Our target is a putative manganese-dependent inorganic pyrophosphatase from Planctomycetaceae, possibly just one domain of the protein. The site is a surface made of several helices and their neighboring loops, and we approach it with a 65-residue minibinder built from two helices. Plausible as they may seem, the structures and binding effects that follow are all computed, and none is measured.

Here is the target: MGLKEQLQTTTVNKLNLRPATTIHKSATVREAVVKMRAAKLGCVIVVDDDDKAAGMFTEGMLRSAINESISVLDDSVEHQMVERLPWVLPTDGVGMVLEAMEEHNIRFIAVLDEDRHVVGITGQKSMMEFVAEMFPHEVMTQDATGVDLSTRKEGA

And here is the starting binder: QKLKILIRLFYDLLKIYEKLEDIKDDIYESDDESSDDIMEKIDKGYKIIFKFFVKVLKMLMKIQQ

Modelled complex:
């Protein structure tokens, strides 16, 4: 099966999805920063009173907003978020993720169900990991001088 | 032979992406609060790596077709 066919037929639920970090739309940007740093994920999904996704806020957006005004930290995340967040269903093809990230130059895409409840987060890393898993380990071992990096990382 | 070179390049791009994440995690664990400029450069690095990853992926798809 070719690479193009796998991208078209593999569904998003087959990716290593990140658990989504969520925050209520009335929370402050400061609270969103705390959550992003605790999760070590540069993205938080903003939800409304019904726990439906209303937007997305990212570290990149934070840095841009702070460069304009430090007072943004005390603003509500609802005022700083992007409302038309990029999202896919778990049953959507992985190719949709790739196209969205390339076309919109984004790192993160929300995975939502049909009721717009948050299932998870995918993005650039999960896509790269997915493609890497398609190739046999024999290719990696043929570069054994580079593969000794695990020994170098240990500092032994 | 061209296929093996592209696959190797793809793995190298993933390793570089993971290294950027390691650096970001180290910055978060340090008390260096003046590191916002470095974090912005890391974010630009992610985008550059991913753009190159997409180019390699498209070349691989053409070879397999």
């Amino acid at each position: 099966m070719g690479l193009k066919e796998q991208l078209q037929t593999t569904t998003v639920n087959k990716l290593n999805l990140r658990p989504a970090t969520t925050i209520h739309k009335s929370a402050t940007v400061r609270e969103a920063v705390v959550k992003m740093r605790a999760a070590k994920l540069g993205c938080v999904i903003v939800v409304d009173d019904d726990d439906k996704a209303a937007g997305m806020f990212t570290e990149g957006m934070l840095r841009s907003a702070i460069n304009e005004s430090i007072s943004v930290l005390d603003d509500s995340v609802e005022h700083q978020m992007v409302e038309r967040l990029p999202w896919v269903l778990p049953t959507d093809g992985v190719g949709m993720v790739l196209e969205a990230m390339e076309e919109h130059n984004i790192r993160f895409i929300a995975v939502l169900d049909e009721d717009r409840h948050v299932v998870g987060i995918t993005g650039q890393k999960s896509m790269m990991e997915f493609v890497a898993e398609m190739f046999p380990h024999e290719v990696m071992t043929q570069d054994a001088t580079g593969v000794d990096l695990s020994t170098r990382k240990e500092g032994a | 032979q061209k296929l093996k070179i592209l696959i190797r390049l793809f793995y190298d791009l993933l390793k570089i992406y993971e290294k950027l994440e390691d650096i970001k995690d180290d910055i978060y664990e340090s008390d260096d609060e003046s590191s916002d400029d470095i974090m912005e450069k890391i974010d630009k690095g992610y985008k550059i790596i991913f753009k190159f990853f997409v180019k390699v992926l498209k070349m691989l798809m053409k070879i397999q077709q």

Each candidate edits the best design so far and is compared with it. We begin with D36N, in the binder's second helix, where the aspartate only grazes target R63. The calculation is indifferent, and we keep the starting design. Asparagine grazes R63 too, so the charge probably contributes little in this pose.

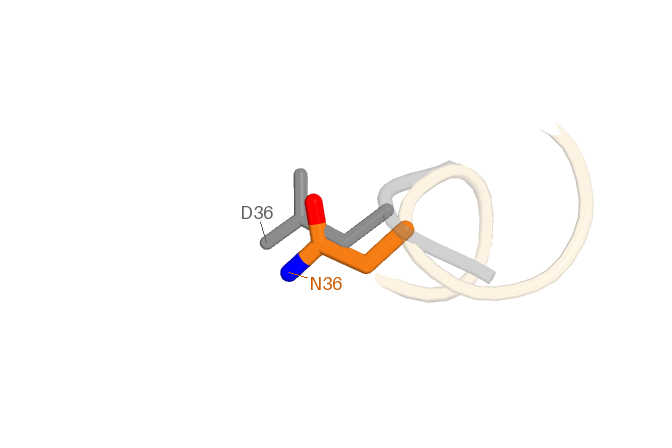
D36N has no target residue near enough to draw; in these close-ups the old side chain is gray, the new one orange and any target residues blue. These views use one predicted model apiece and draw its polar contacts as dashes; the text counts only contacts that most of the models share.

Over in the first helix, D22L replaces an aspartate that has no lasting contact with the target. The predicted effect is neutral, and the edit is set aside. Leucine finds no steady partner either, as we would expect outside the interface.

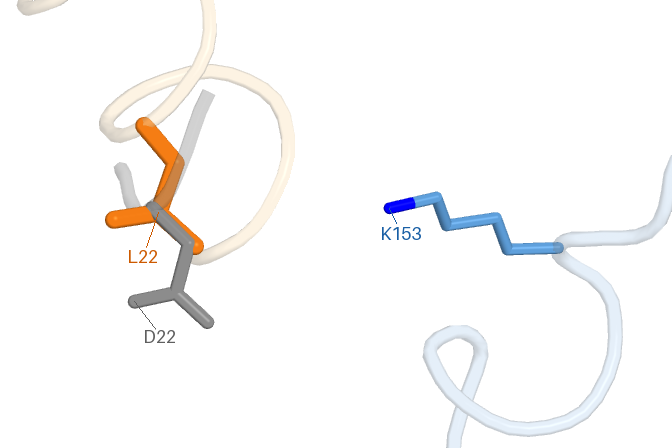
D22L is shown with target K153.

Now consider L57H+M61E, near the end of the second helix. Binder L57 rests against target L3, L7, L98 and V131, and binder M61 against target L3 and K4. The pair is disfavored by the calculation, so we drop it. Histidine keeps the leucine neighbors but loses V131, while glutamate keeps methionine's partners. Polar groups probably suit this oily patch poorly, though we cannot divide the blame between the edits.

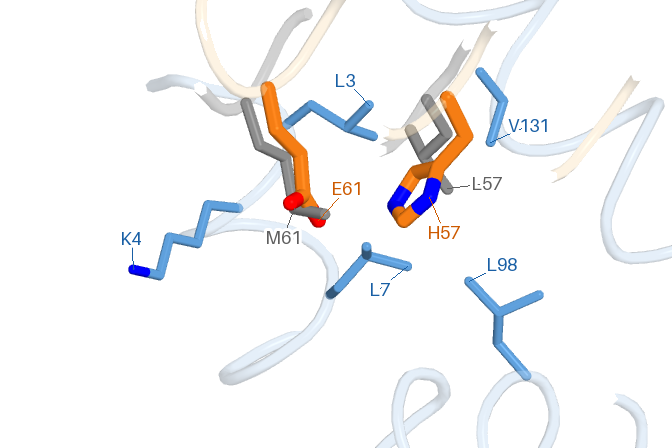
L57H+M61E appears with target L3, K4, L7, L98 and V131.

Y17D takes us back to the first helix. This tyrosine hydrogen-bonds to target R107 and lies against Q124, K125 and M128. By the model, the candidate is less likely to bind, and the tyrosine stays. Aspartate hydrogen-bonds to target Q124 and still touches M128, but loses R107 and K125. The new bond apparently cannot replace the reach and surface of the ring.

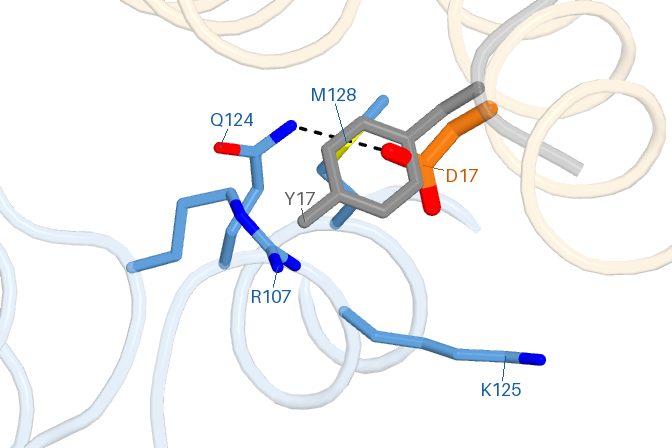
Y17D is drawn beside target R107, Q124, K125 and M128.

K4N+Y11W changes two positions early in that helix. Binder K4 just brushes target Q142, while binder Y11 packs against target A132 and M140 and hydrogen-bonds to the backbone of A132 and F135. The candidate ranks about level, and neither edit is kept. Asparagine only skims target V139, and tryptophan preserves the packing without the hydrogen bonds. Those bonds may be dispensable, or the larger ring may compensate.

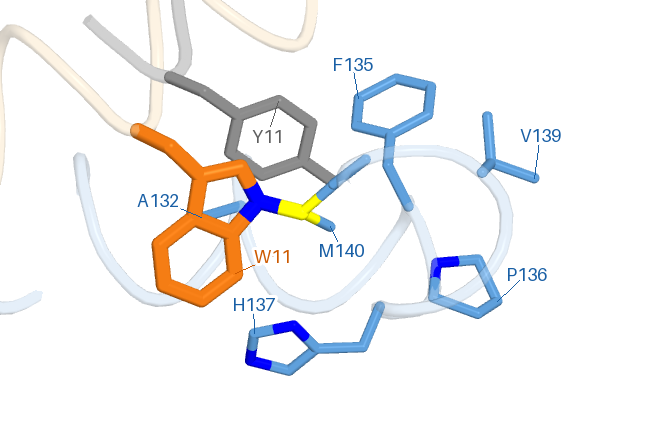
Y11W is shown among target A132, F135, P136, H137, V139 and M140.

With D43N, in the second helix, we edit an aspartate that forms a salt bridge with target R63 but also sits close to the negative target E59. The predicted effect is positive, and this becomes the best design so far. Asparagine itself merely grazes target R107, but its surroundings rearrange. Binder D36 takes over the bridge to R63, and binder M39 settles against E59. Binder K24 gives up its bridge to E59, leaves the like-charged target R107 and hydrogen-bonds to the backbone of target K40. Relief from repulsion is a likely explanation, with R63 still finding a partner.

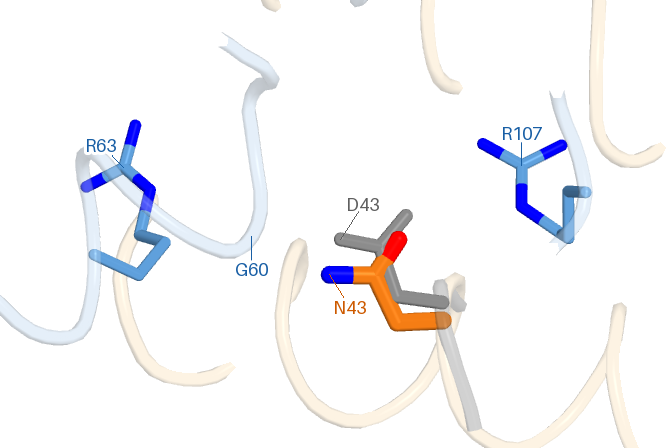
D43N appears with target G60, R63 and R107.

On that background comes L14K, at a first-helix leucine that touches target M128. This candidate ranks better, so we carry K14 forward along with N43. Lysine keeps M128 and also reaches target E129 and A132. Its long hydrocarbon stem can pack much as leucine does, and its positive tip may suit the acidic E129, although no salt bridge is seen.

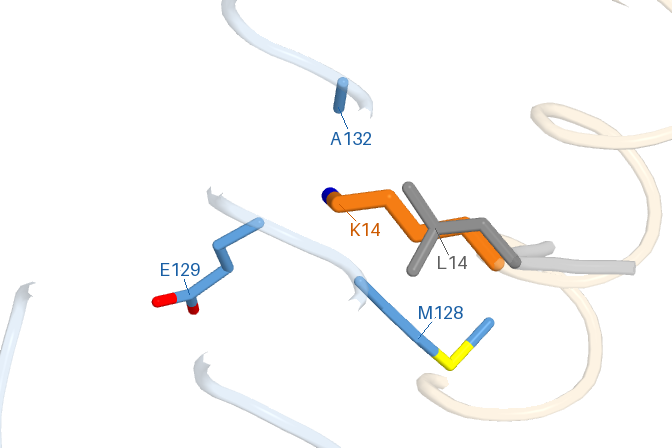
L14K is drawn with target M128, E129 and A132.

D36L revisits an aspartate that now forms a salt bridge with target R63. The model has no real preference, and D36 remains. Leucine packs against target L62 and I66, while binder D37 and E40 pick up bridges to R63. Neighboring acids seem able to cover that arginine, which would make position 36 forgiving.

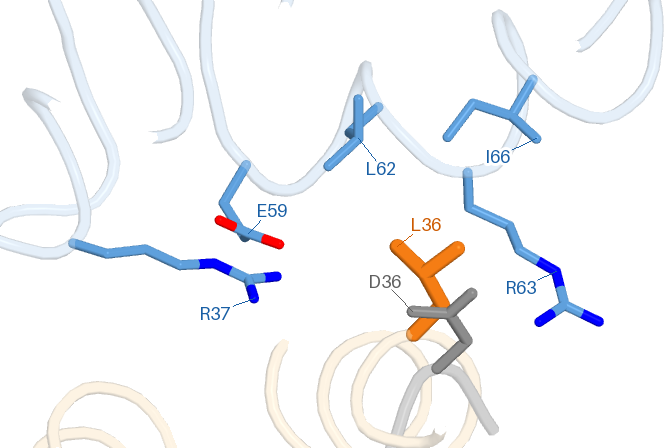
D36L is shown with target R37, E59, L62, R63 and I66.

What about R8H, at a first-helix arginine with no steady target partner? Predicted binding is essentially unchanged, so we leave it behind. Histidine makes no lasting contact either, and a new touch elsewhere, between binder Y28 and target L41, brings no evident benefit.

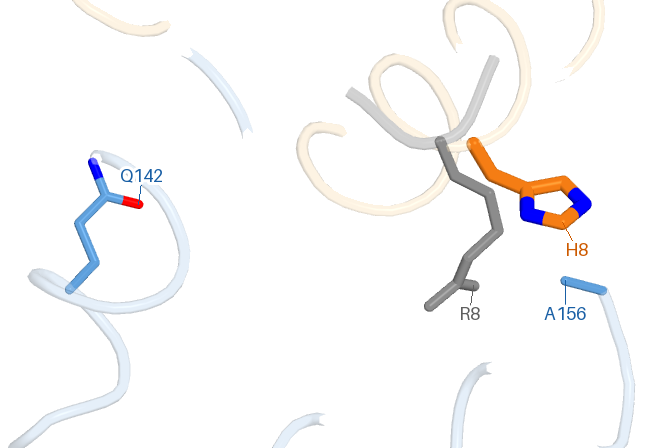
R8H appears alongside target Q142 and A156.

D25N removes the charge from a first-helix aspartate that leans on target K40. The calculation neither favors nor disfavors it, and it is not adopted. Asparagine leans on K40 as well, suggesting that this contact depends more on shape than on charge.

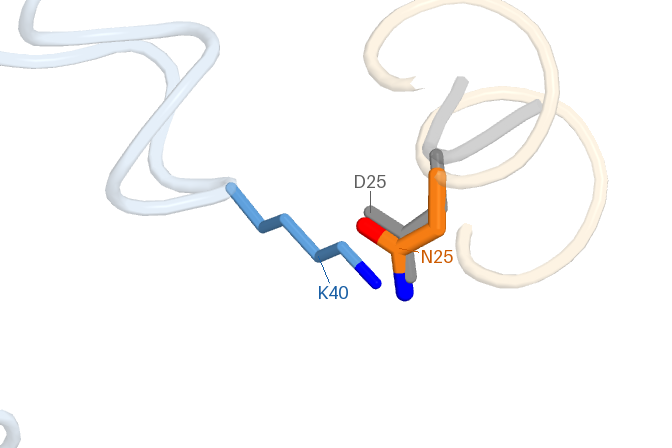
D25N is drawn with target K40.

In the loop between the binder's helices, D31E lengthens an aspartate that lightly brushes target R37. The ranking hardly moves, and we keep D31. Glutamate has no steady contact, and elsewhere binder E21 loses a salt bridge to target R18. Neither interaction appears decisive.

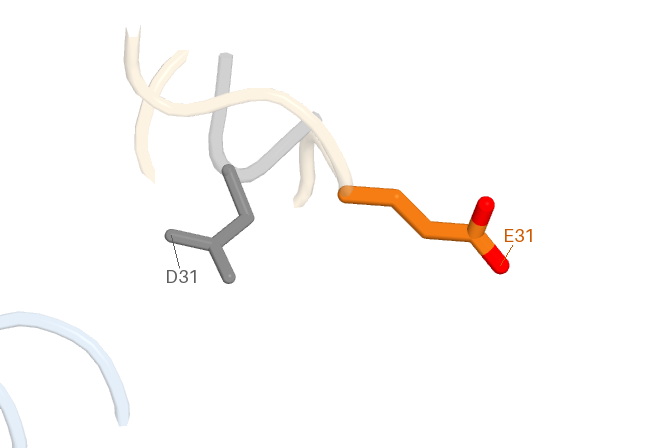
D31E is shown with the old binder laid onto the new pose and no target residue near enough to draw.

Y11H+F53W changes a ring on each helix. At this stage binder Y11 packs against target A132 and V139 and hydrogen-bonds to the backbone of A132, while binder F53 lies on target M127, M128 and V131. The pair is favored by the calculation, and both edits join the best design so far. Histidine nestles against target A132, P136 and H137 and hydrogen-bonds to the backbone of F135. Tryptophan keeps phenylalanine's partners. A compact polar ring may fit the target's loop, and a broader ring may cover the methionines more fully, but neither edit is tested alone.

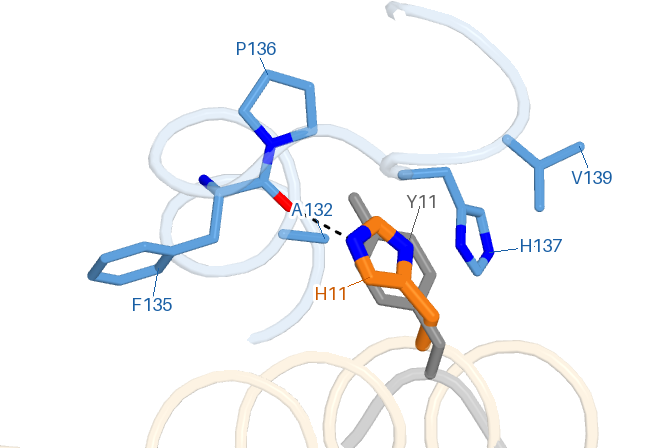
Y11H appears with target A132, F135, P136, H137 and V139.

L57V shortens the second-helix leucine, which currently touches target L3 and V131. The predicted effect is negligible, so leucine stays. Valine holds on to L3 and loses V131. A smaller side chain seems acceptable here if it is still hydrophobic.

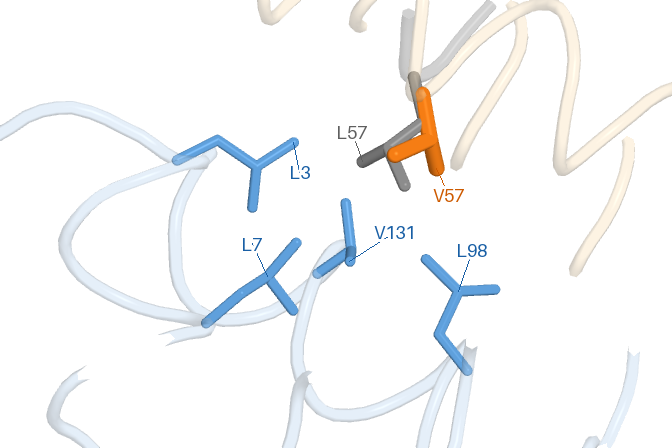
L57V is drawn among target L3, L7, L98 and V131.

One turn away, V54Y enlarges a valine that rests on target E102. By the model, this candidate is about as likely to bind, and we do not take it up. Tyrosine rests on E102 too. Binder K47 gains contact with target N105, and binder W53 with target L98, but binder F50 loses L98 and binder K58 loses its bridge to E102. The gains and losses may simply cancel.

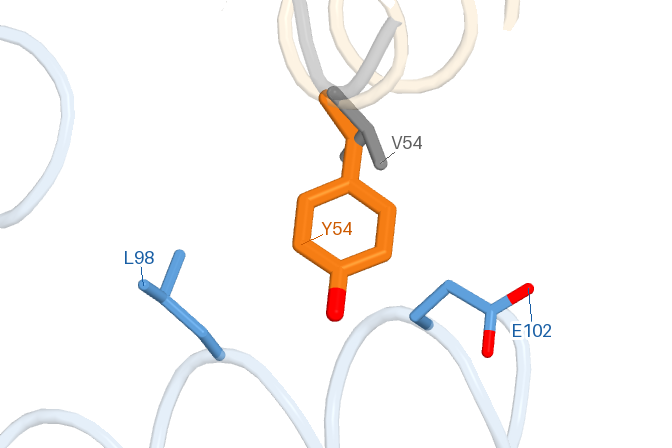
V54Y is shown with target L98 and E102.

L57D puts an acid in place of the leucine that packs against target L3 and V131. It ranks far worse and is discarded. The model produces no reliable bound arrangement, so we have no new contacts to inspect. The likely cost is burying a charge among hydrophobic side chains, which fits both the tolerance for valine and the setback with the histidine-containing pair.

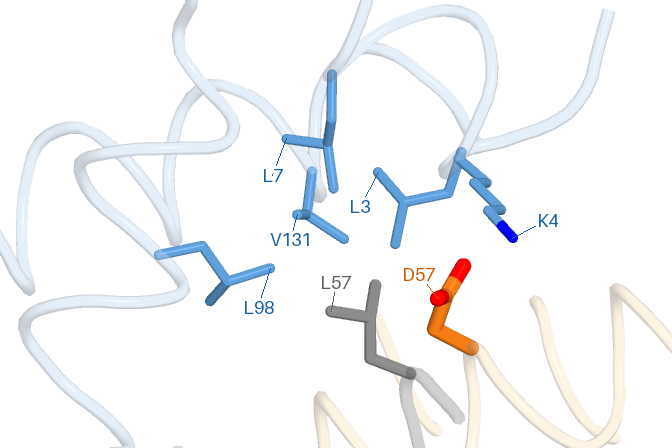
L57D appears with target L3, K4, L7, L98 and V131.

D25N returns, now alongside H11 and W53, with the aspartate still lying against target K40. Again the predicted effect is neutral, and D25 is retained. Asparagine keeps that contact, while binder K47 gains a hydrogen bond to the backbone of target N105 and binder Y28 loses its packing on target E59. Charge at position 25 seems unimportant in either background.

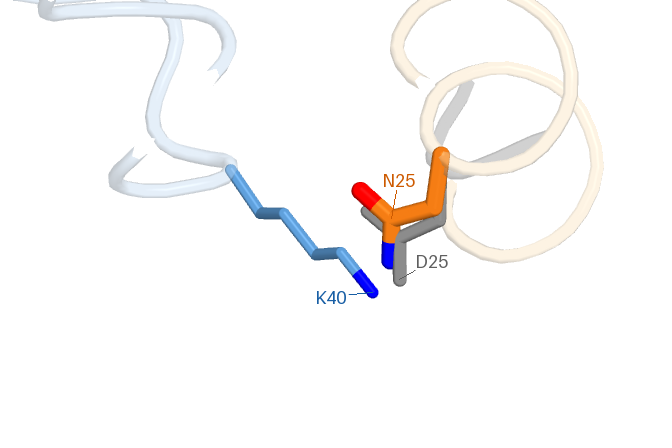
D25N is drawn on this later background with target K40.

Next door, K24Y replaces a lysine that hydrogen-bonds to the backbone of target K40 but sits near the like-charged target R18. The predicted effect is negative, so we keep the lysine. Tyrosine gives up that backbone bond for a hydrogen bond to target E59. Binder E21 gains a salt bridge with target K125, and binder Y28 loses contact with target M36. The contacts do not clearly explain the result, though the lost backbone bond and the shift at Y28 may contribute.

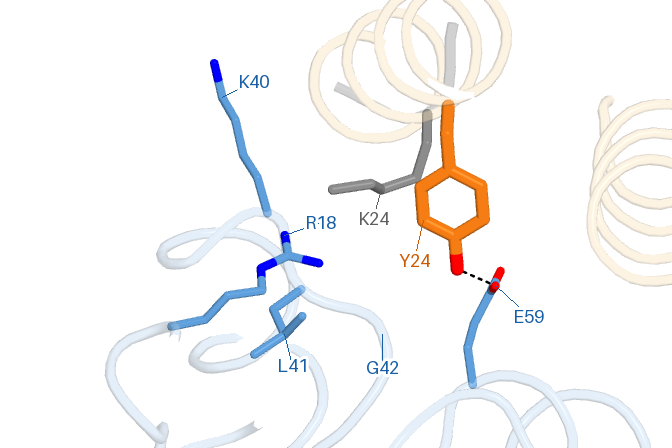
K24Y is shown with target R18, K40, L41, G42 and E59.

The best design overall carries Y11H+L14K+D43N+F53W. It ranks far better than the start, and its interface is predicted with confidence.

Its sequence is: QKLKILIRLFHDLKKIYEKLEDIKDDIYESDDESSDDIMEKINKGYKIIFKFWVKVLKMLMKIQQ

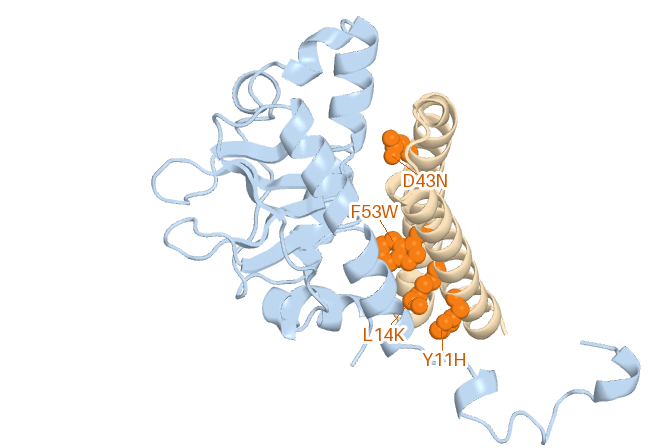
The whole final complex shows the target in pale blue, the binder in pale orange and the side chains that differ from the start as orange spheres.

So what does this target want? The predictions favor a hydrophobic face, with binder F10, I49, F50, W53 and L57 covering target L3, L98, M101, M127, M128 and V131, flanked by binder I7, L60 and M61. Many of these positions are untested, but 57 accepts leucine or valine, and position 17 prefers its tyrosine to a short acid.

Around that face, the predictions favor lysine at binder position 14, beside target E129, and neutral asparagine at 43, where aspartate sits close to target E59. They favor histidine at 11 together with tryptophan at 53. They also prefer lysine to tyrosine at 24, near the untested binder Y28, which rests among target M36, R37, K40 and E59. Binder positions 8, 22, 25, 31, 36 and 54 tolerate the substitutions tried without a clear gain. What the model suggests we avoid is an acid facing another acid, the loss of the ring at 17 and, above all, a charge in the hydrophobic patch at 57.